Mutating a nanobody against a cyanobacterial response regulator

The starting design was a 113-residue nanobody that sat against a helical face of a response regulator from an unclassified Cyanobium. Its structures and all the binding effects below came from computation, not measurement.

Target (possibly a single domain of the protein): MSGHQKHLSVAVVDDDPRIRELLALELADLGSTATVYASAEELLVDPQCPGFDLLLLDLVLPGIDGFKALQRLRAKGHQGQIVIISANWNLGRSQQLIAAGANDYIVKTSLLEQLPELLANLLPGLKPCPGQERALQSA

Starting nanobody: DVQLVESGGGLVQPGGSLRLSCAASESISSFYVMAWYRQGPGEQRELVAVITRRGNTVYADSVKGRFTISRDNAKNMVYLLMSNLRPEDTAVYYCNRFYSPPWGQGTQVTVSS

Predicted starting complex, target first:
Amino acid sequence: MSGHQKHLSVAVVDDDPRIRELLALELADLGSTATVYASAEELLVDPQCPGFDLLLLDLVLPGIDGFKALQRLRAKGHQGQIVIISANWNLGRSQQLIAAGANDYIVKTSLLEQLPELLANLLPGLKPCPGQERALQSA
Amino acid sequence: DVQLVESGGGLVQPGGSLRLSCAASESISSFYVMAWYRQGPGEQRELVAVITRRGNTVYADSVKGRFTISRDNAKNMVYLLMSNLRPEDTAVYYCNRFYSPPWGQGTQVTVSS
């Protein structure tokens, strides 16, 4: 069977428009589609929200922060994967987020590098994006 | 610890061009994200341009279409090509890893009318 690439629907919630643009570009290179939100409020009211395969949710947001958004999503029965992203690592915060139903907690400095493995490990049957490069092997 | 040294700044007339350089003490291929920031007089430091290992770039709105970030992994260099410079581009420019203090000395760019 030649069904090599599974298209993922990804939500990115971050109040920094540069982070939203960067993640959208990196996800597109990996064969996934990003829908971006400047706030958790925008995500939570969007009828599309239940359909995302993955939510990349910034922890520090104005208004409803990432922790409260996570709680609301799980309370509403959201079944998709939720990965919390943050500028700074905090072990105690990581444990709280996982206990509240996050699938992972990743520092933004590491997130972009980890995206291929993150996508592959979260969704069964996900295959490498066609843009995954021989250039990495020639270095 | 990696050291990043900025250079290439100077005095330039409006409409002019400059290329800033950022030399790293070790291979930049190990840094997925590299960025340029700037800080004008009395202002907070702002992110100007970002480049990832995949070659994706993001720019502040104020510099889109005029500035180009690039990286040369073989030379351990990151560049910022600035064209059509304006007085408001006057600032100290810093190279750094994304979300990664501390900051170096930077390189001064002055655009005088």

Numbering runs sequentially along each chain, without an antibody scheme. The nanobody's CDR2 lay along the target helix running from R18 to L30, CDR1 reached target E26, L112 and E113, and CDR3 rested on target I19, L22 and K108. From the nanobody framework, L47 made a backbone hydrogen bond to target R18, and K64 formed a salt bridge with target E21. Each mutant was built on the best design so far, the incumbent, and compared with it.

The first mutant was Y99F, in CDR3, where the tyrosine packed against target I19 and K108. Predicted binding came out about equal to the incumbent's, so the starting design stayed. Phenylalanine kept the same contacts, suggesting that the hydroxyl contributed little.

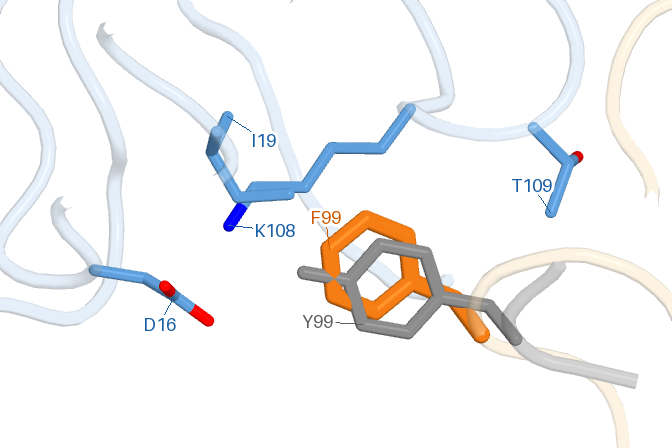
Y99F near target D16, I19, K108 and T109, with the old side chain gray, the new one orange and target residues blue. The close-ups each come from a single predicted structure, whose polar contacts are dashed; the discussion ignores those that don't recur across predictions.

T52K changed a CDR2 threonine that lay against target L22 and E26 and hydrogen-bonded to the latter. Its predicted affinity came out far behind the incumbent's, and no reliable binding position emerged. Lysine might seem a natural partner for glutamate, but it was probably too long for a spot that a small hydroxyl side chain already filled.

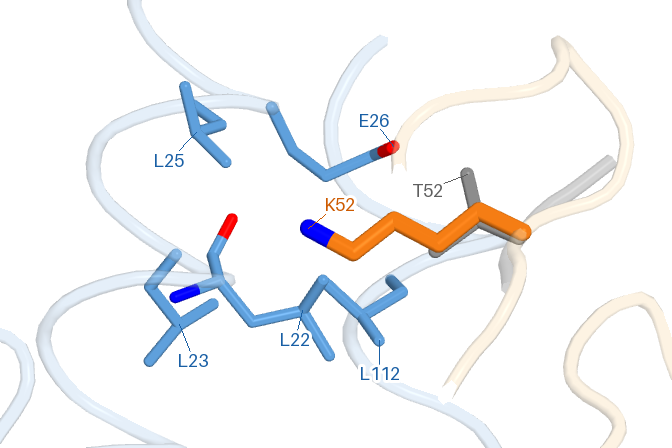
T52K laid onto the earlier design's pose, near target L22, L25 and E26.

R54F replaced a CDR2 arginine that leaned on target E26 and L30 and formed a salt bridge with E26. It lowered predicted binding sharply and left the complex poorly defined. A phenyl ring could suit the leucine, but presumably could not make up for losing a charged partner for the glutamate.

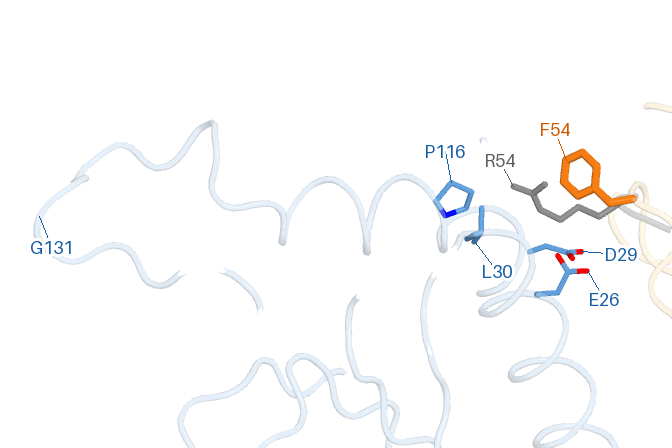
R54F beside target E26, D29 and L30.

R54L+T57Q changed the same arginine along with a CDR2 threonine that only grazed target L25. Think of the pair as a predicted downgrade to binding, again with an uncertain placement. Leucine cannot pair with an acid either, though the two mutations' effects could not be separated.

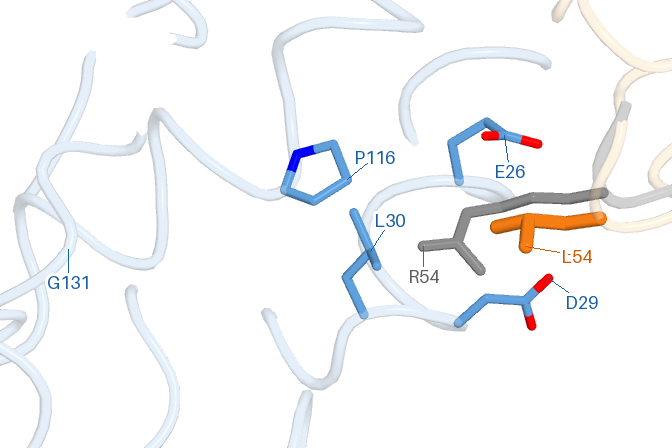
R54L beside target E26, D29 and L30.

R54N+V58F combined a short polar residue at the arginine's position with a ring in place of the CDR2 valine that touched target R18, E21 and L22. In the prediction, this mutant engaged the target far worse than the incumbent did and found no convincing fit. Lost reach and charge at 54, crowding at 58, or both could have been responsible.

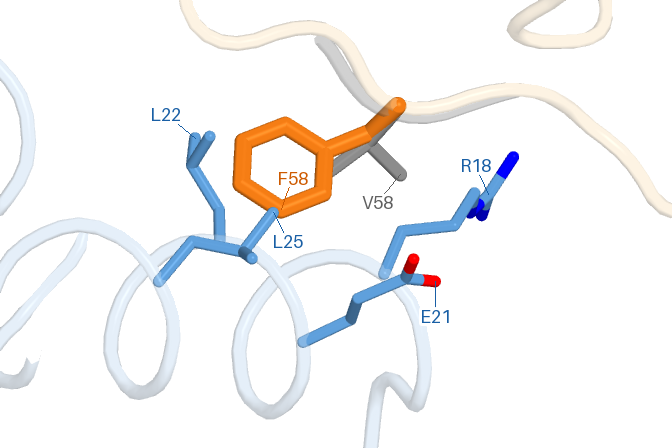
V58F laid onto the earlier design's pose, near target R18, E21, L22 and L25.

V33A trimmed a CDR1 valine that rested on target L112. With it in place, the nanobody was predicted to outbind the starting design, and it became the incumbent. Alanine only brushed L112, so added contact there did not explain the gain. The smaller side chain may have let neighboring residues settle more comfortably.

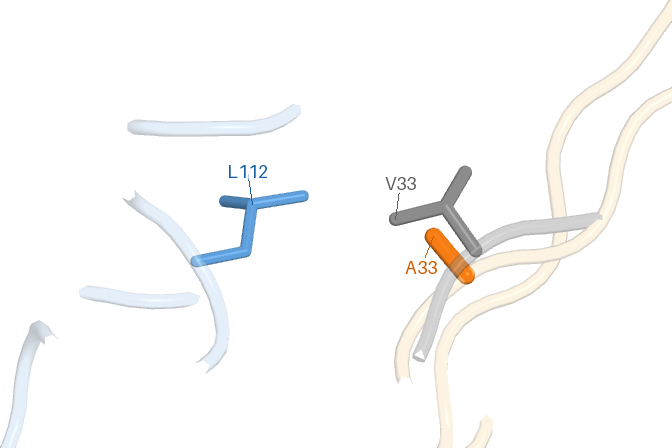
V33A next to target L112.

T52Y+F98N altered the threonine at target L22 and E26, plus a CDR3 phenylalanine that now contacted target I19, L22 and L112. Predicted binding came out much weaker than the incumbent's, with no dependable model of the complex. Tyrosine may have been too bulky at 52, and asparagine too polar among those hydrophobic target residues, but neither was tested alone.

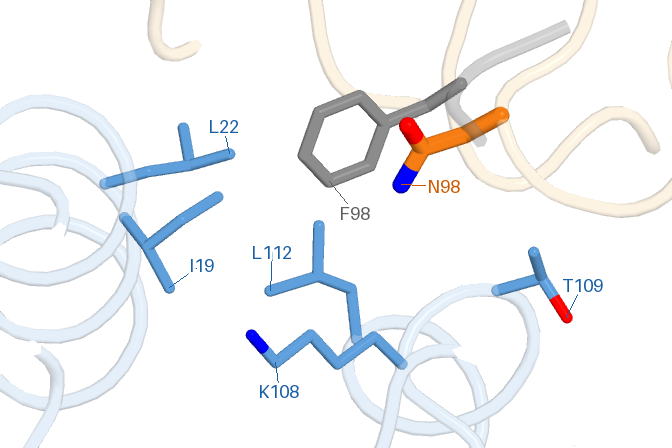
F98N laid onto the earlier design's pose, near target I19, L22 and L112.

F98L swapped that same phenylalanine, on target I19, L22 and L112, for an aliphatic side chain. Its predicted affinity came out ahead, and it joined V33A in the incumbent. Leucine packed against target T109 instead, while nanobody V58 regained a contact with target R18. A smaller residue that was still hydrophobic may have allowed a better seating of the whole nanobody.

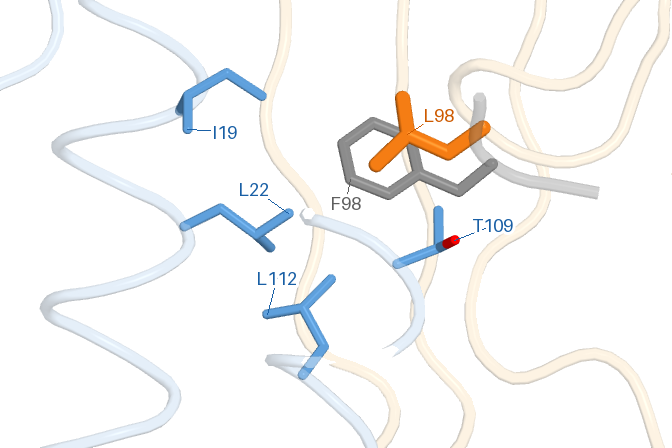
F98L among target I19, L22, T109 and L112.

L98K then put a charge where the leucine met target T109. This lowered predicted binding drastically, and the nanobody had no well-defined place on the target. The likely cost was burying an amine in mostly nonpolar surroundings, which would also fit the earlier result with asparagine.

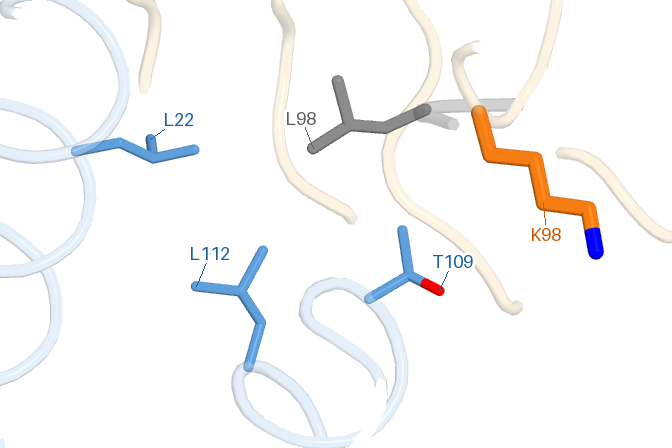
L98K laid onto the earlier design's pose, near target L22, T109 and L112.

N56K changed a CDR2 asparagine that lay on target L25 and hydrogen-bonded to target E26 and D29. It amounted to a large predicted downgrade, without a trustworthy bound arrangement. Although the charge complemented both acids, a long, flexible lysine probably could not reproduce the short amide's hydrogen-bond geometry.

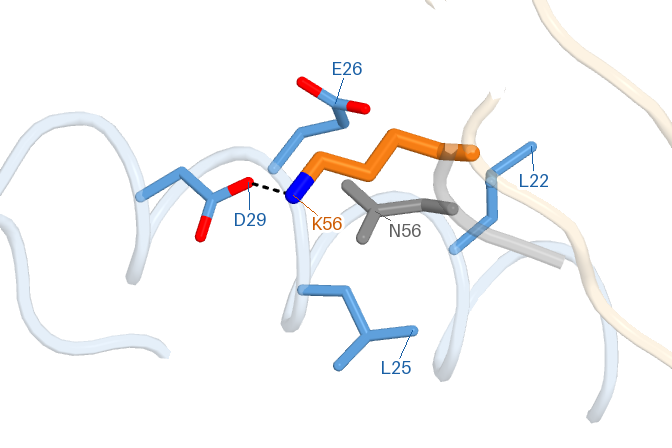
N56K near target L25, E26 and D29.

Y99R replaced the CDR3 tyrosine, which by then touched target I19, A87 and K108. The target was predicted to be engaged far worse than by the incumbent, and the docking was unresolved. Arginine gave up the aromatic ring and would have brought a positive charge close to K108, either of which could have hurt.

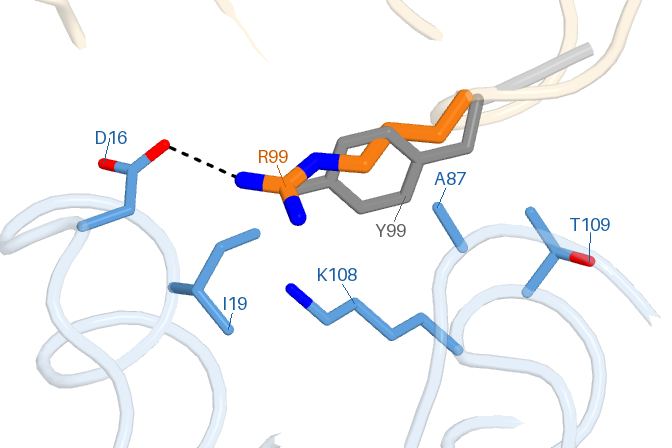
Y99R near target I19, A87 and K108.

N56Y returned to the asparagine on target L25, E26 and D29. The mutant was predicted to underperform the incumbent by a wide margin, and no clear binding mode appeared. Tyrosine can donate a hydrogen bond, but its hydroxyl sits much farther from the backbone, so reach and bulk again looked like the problem.

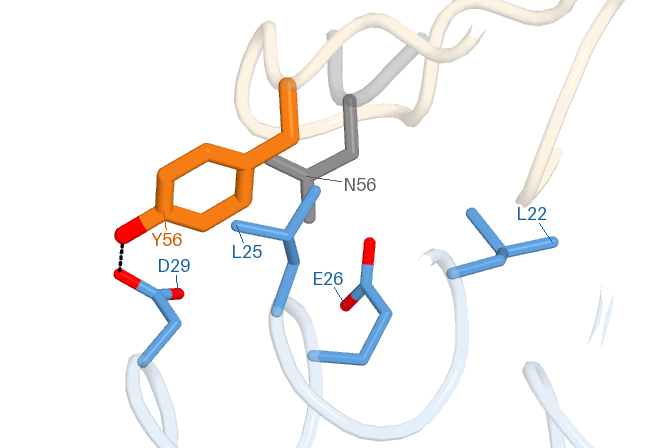
N56Y near target L25, E26 and D29.

Y32P+Y99F changed two tyrosines. The one in CDR1 hydrogen-bonded to target E26 and packed on E26, L112 and E113, while the one in CDR3 lay on target I19, A87 and K108. Predicted binding came out stronger than the incumbent's, and both mutations were kept. P32 let go of E26 but held on to L112 and E113, and F99 contacted I19, K108 and T109. Proline may have steadied the loop. Y99F alone had been neutral, but that was before V33A and F98L, so the credit here belonged to the pair.

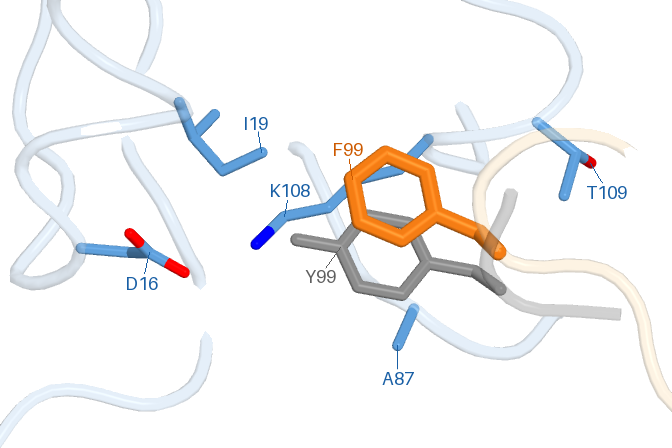
Y99F near target I19, A87, K108 and T109.

R54H revisited the arginine that packed on target E26 and L30 and paired with the acid's charge. Its predicted affinity came out far behind the incumbent's. Histidine managed a hydrogen bond to E26 but lost the salt bridge and the packing. Taken with the other replacements, this suggested that the position needed arginine's combination of length and positive charge.

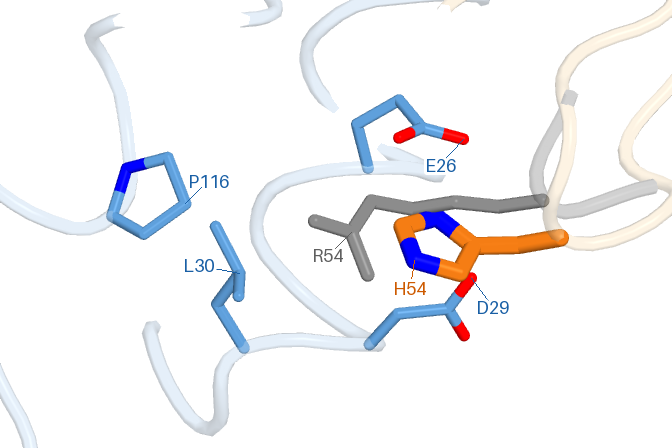
R54H beside target E26, D29 and L30.

N56R+F99W enlarged both the asparagine on target L25, E26 and D29 and the phenylalanine on target I19, K108 and T109. Together they lowered predicted binding steeply. R56 did form a salt bridge with target D29, and W99 kept the phenylalanine's partners. However, nanobody T52 lost its packing on target L22 and its hydrogen bond to target E26, and nanobody R54 stopped packing on E26. The new bridge seemed to come with a disturbed CDR2, although the tryptophan could have shared the blame.

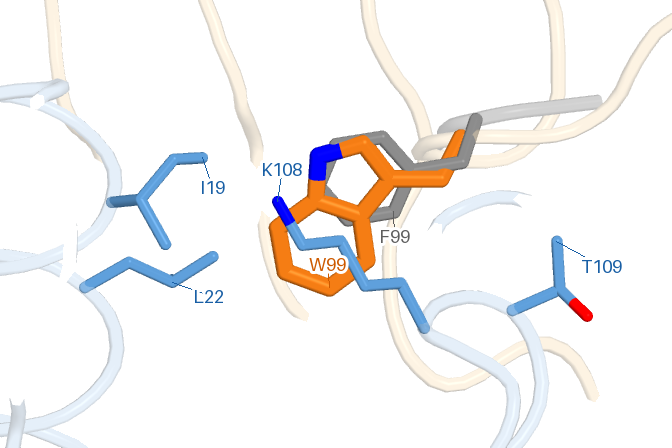
F99W near target I19, K108 and T109.

S100Y put a ring on a CDR3 serine that scarcely reached target T109. Think of it as a predicted upgrade to binding, which made it the new incumbent. Tyrosine packed against T109, probably covering surface that serine had been too small to use.

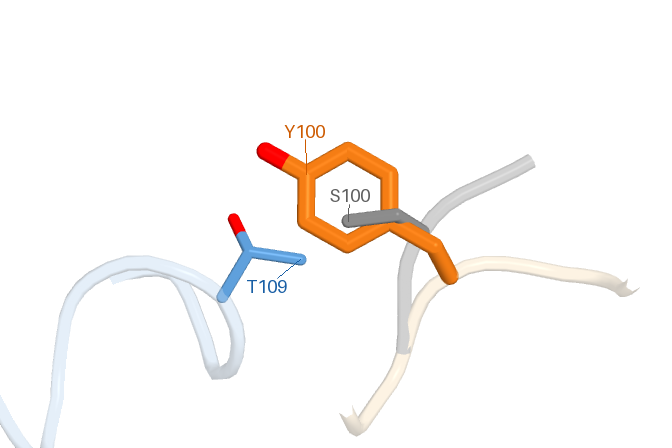
S100Y next to target T109.

P101E changed the neighboring CDR3 proline, which had no lasting contact with the target. In the prediction, the target was engaged about as well as by the incumbent, so the proline stayed. Glutamate made no stable contact either, consistent with a position outside the interface.

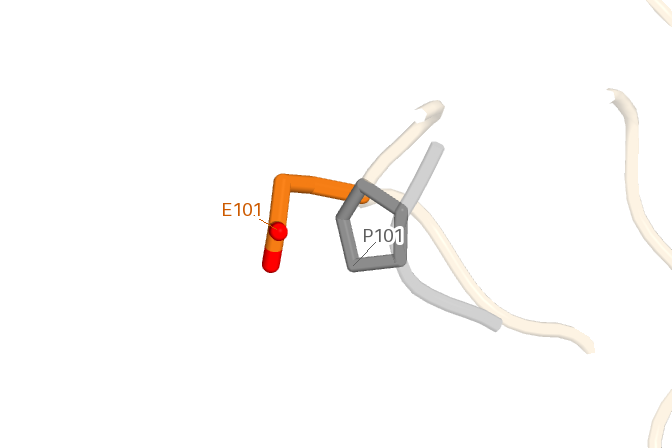
P101E, with no target residue close enough to be drawn.

The best design overall carried Y32P+V33A+F98L+Y99F+S100Y. It was predicted to bind far better than the starting nanobody, with a confidently modelled interface.

Final nanobody: DVQLVESGGGLVQPGGSLRLSCAASESISSFPAMAWYRQGPGEQRELVAVITRRGNTVYADSVKGRFTISRDNAKNMVYLLMSNLRPEDTAVYYCNRLFYPPWGQGTQVTVSS

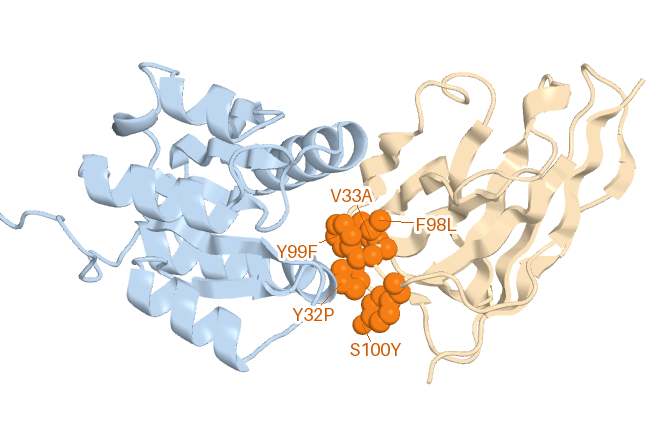
The final complex, with the target pale blue, the nanobody pale orange and side chains that differ from the start as orange spheres.

Against this target, the predictions favored preserving the CDR2 residues facing target L22, L25, E26, D29 and L30. That meant a small hydroxyl side chain at nanobody position 52, a short amide at 56 and arginine at 54. In the final model R54 lay across target E26, D29 and L30 without a distinct salt bridge, so its packing may have mattered alongside its charge. Nanobody V50 and V58 added hydrophobic contact with target L22, while framework L47 and K64 still held target R18 and E21.

Around target I19, K108, T109, L112 and E113, the predictions favored a mostly nonpolar binder surface: compact residues at nanobody positions 32 and 33, leucine at 98, phenylalanine at 99 (where tyrosine did as well early on) and an aromatic ring at 100. They disfavored positive charge at 98 or 99, long or bulky side chains at 52 or 56, and every replacement tried for R54. Above all, a nearby target acid was not reason enough to add lysine or arginine where a short polar residue already made its hydrogen bonds.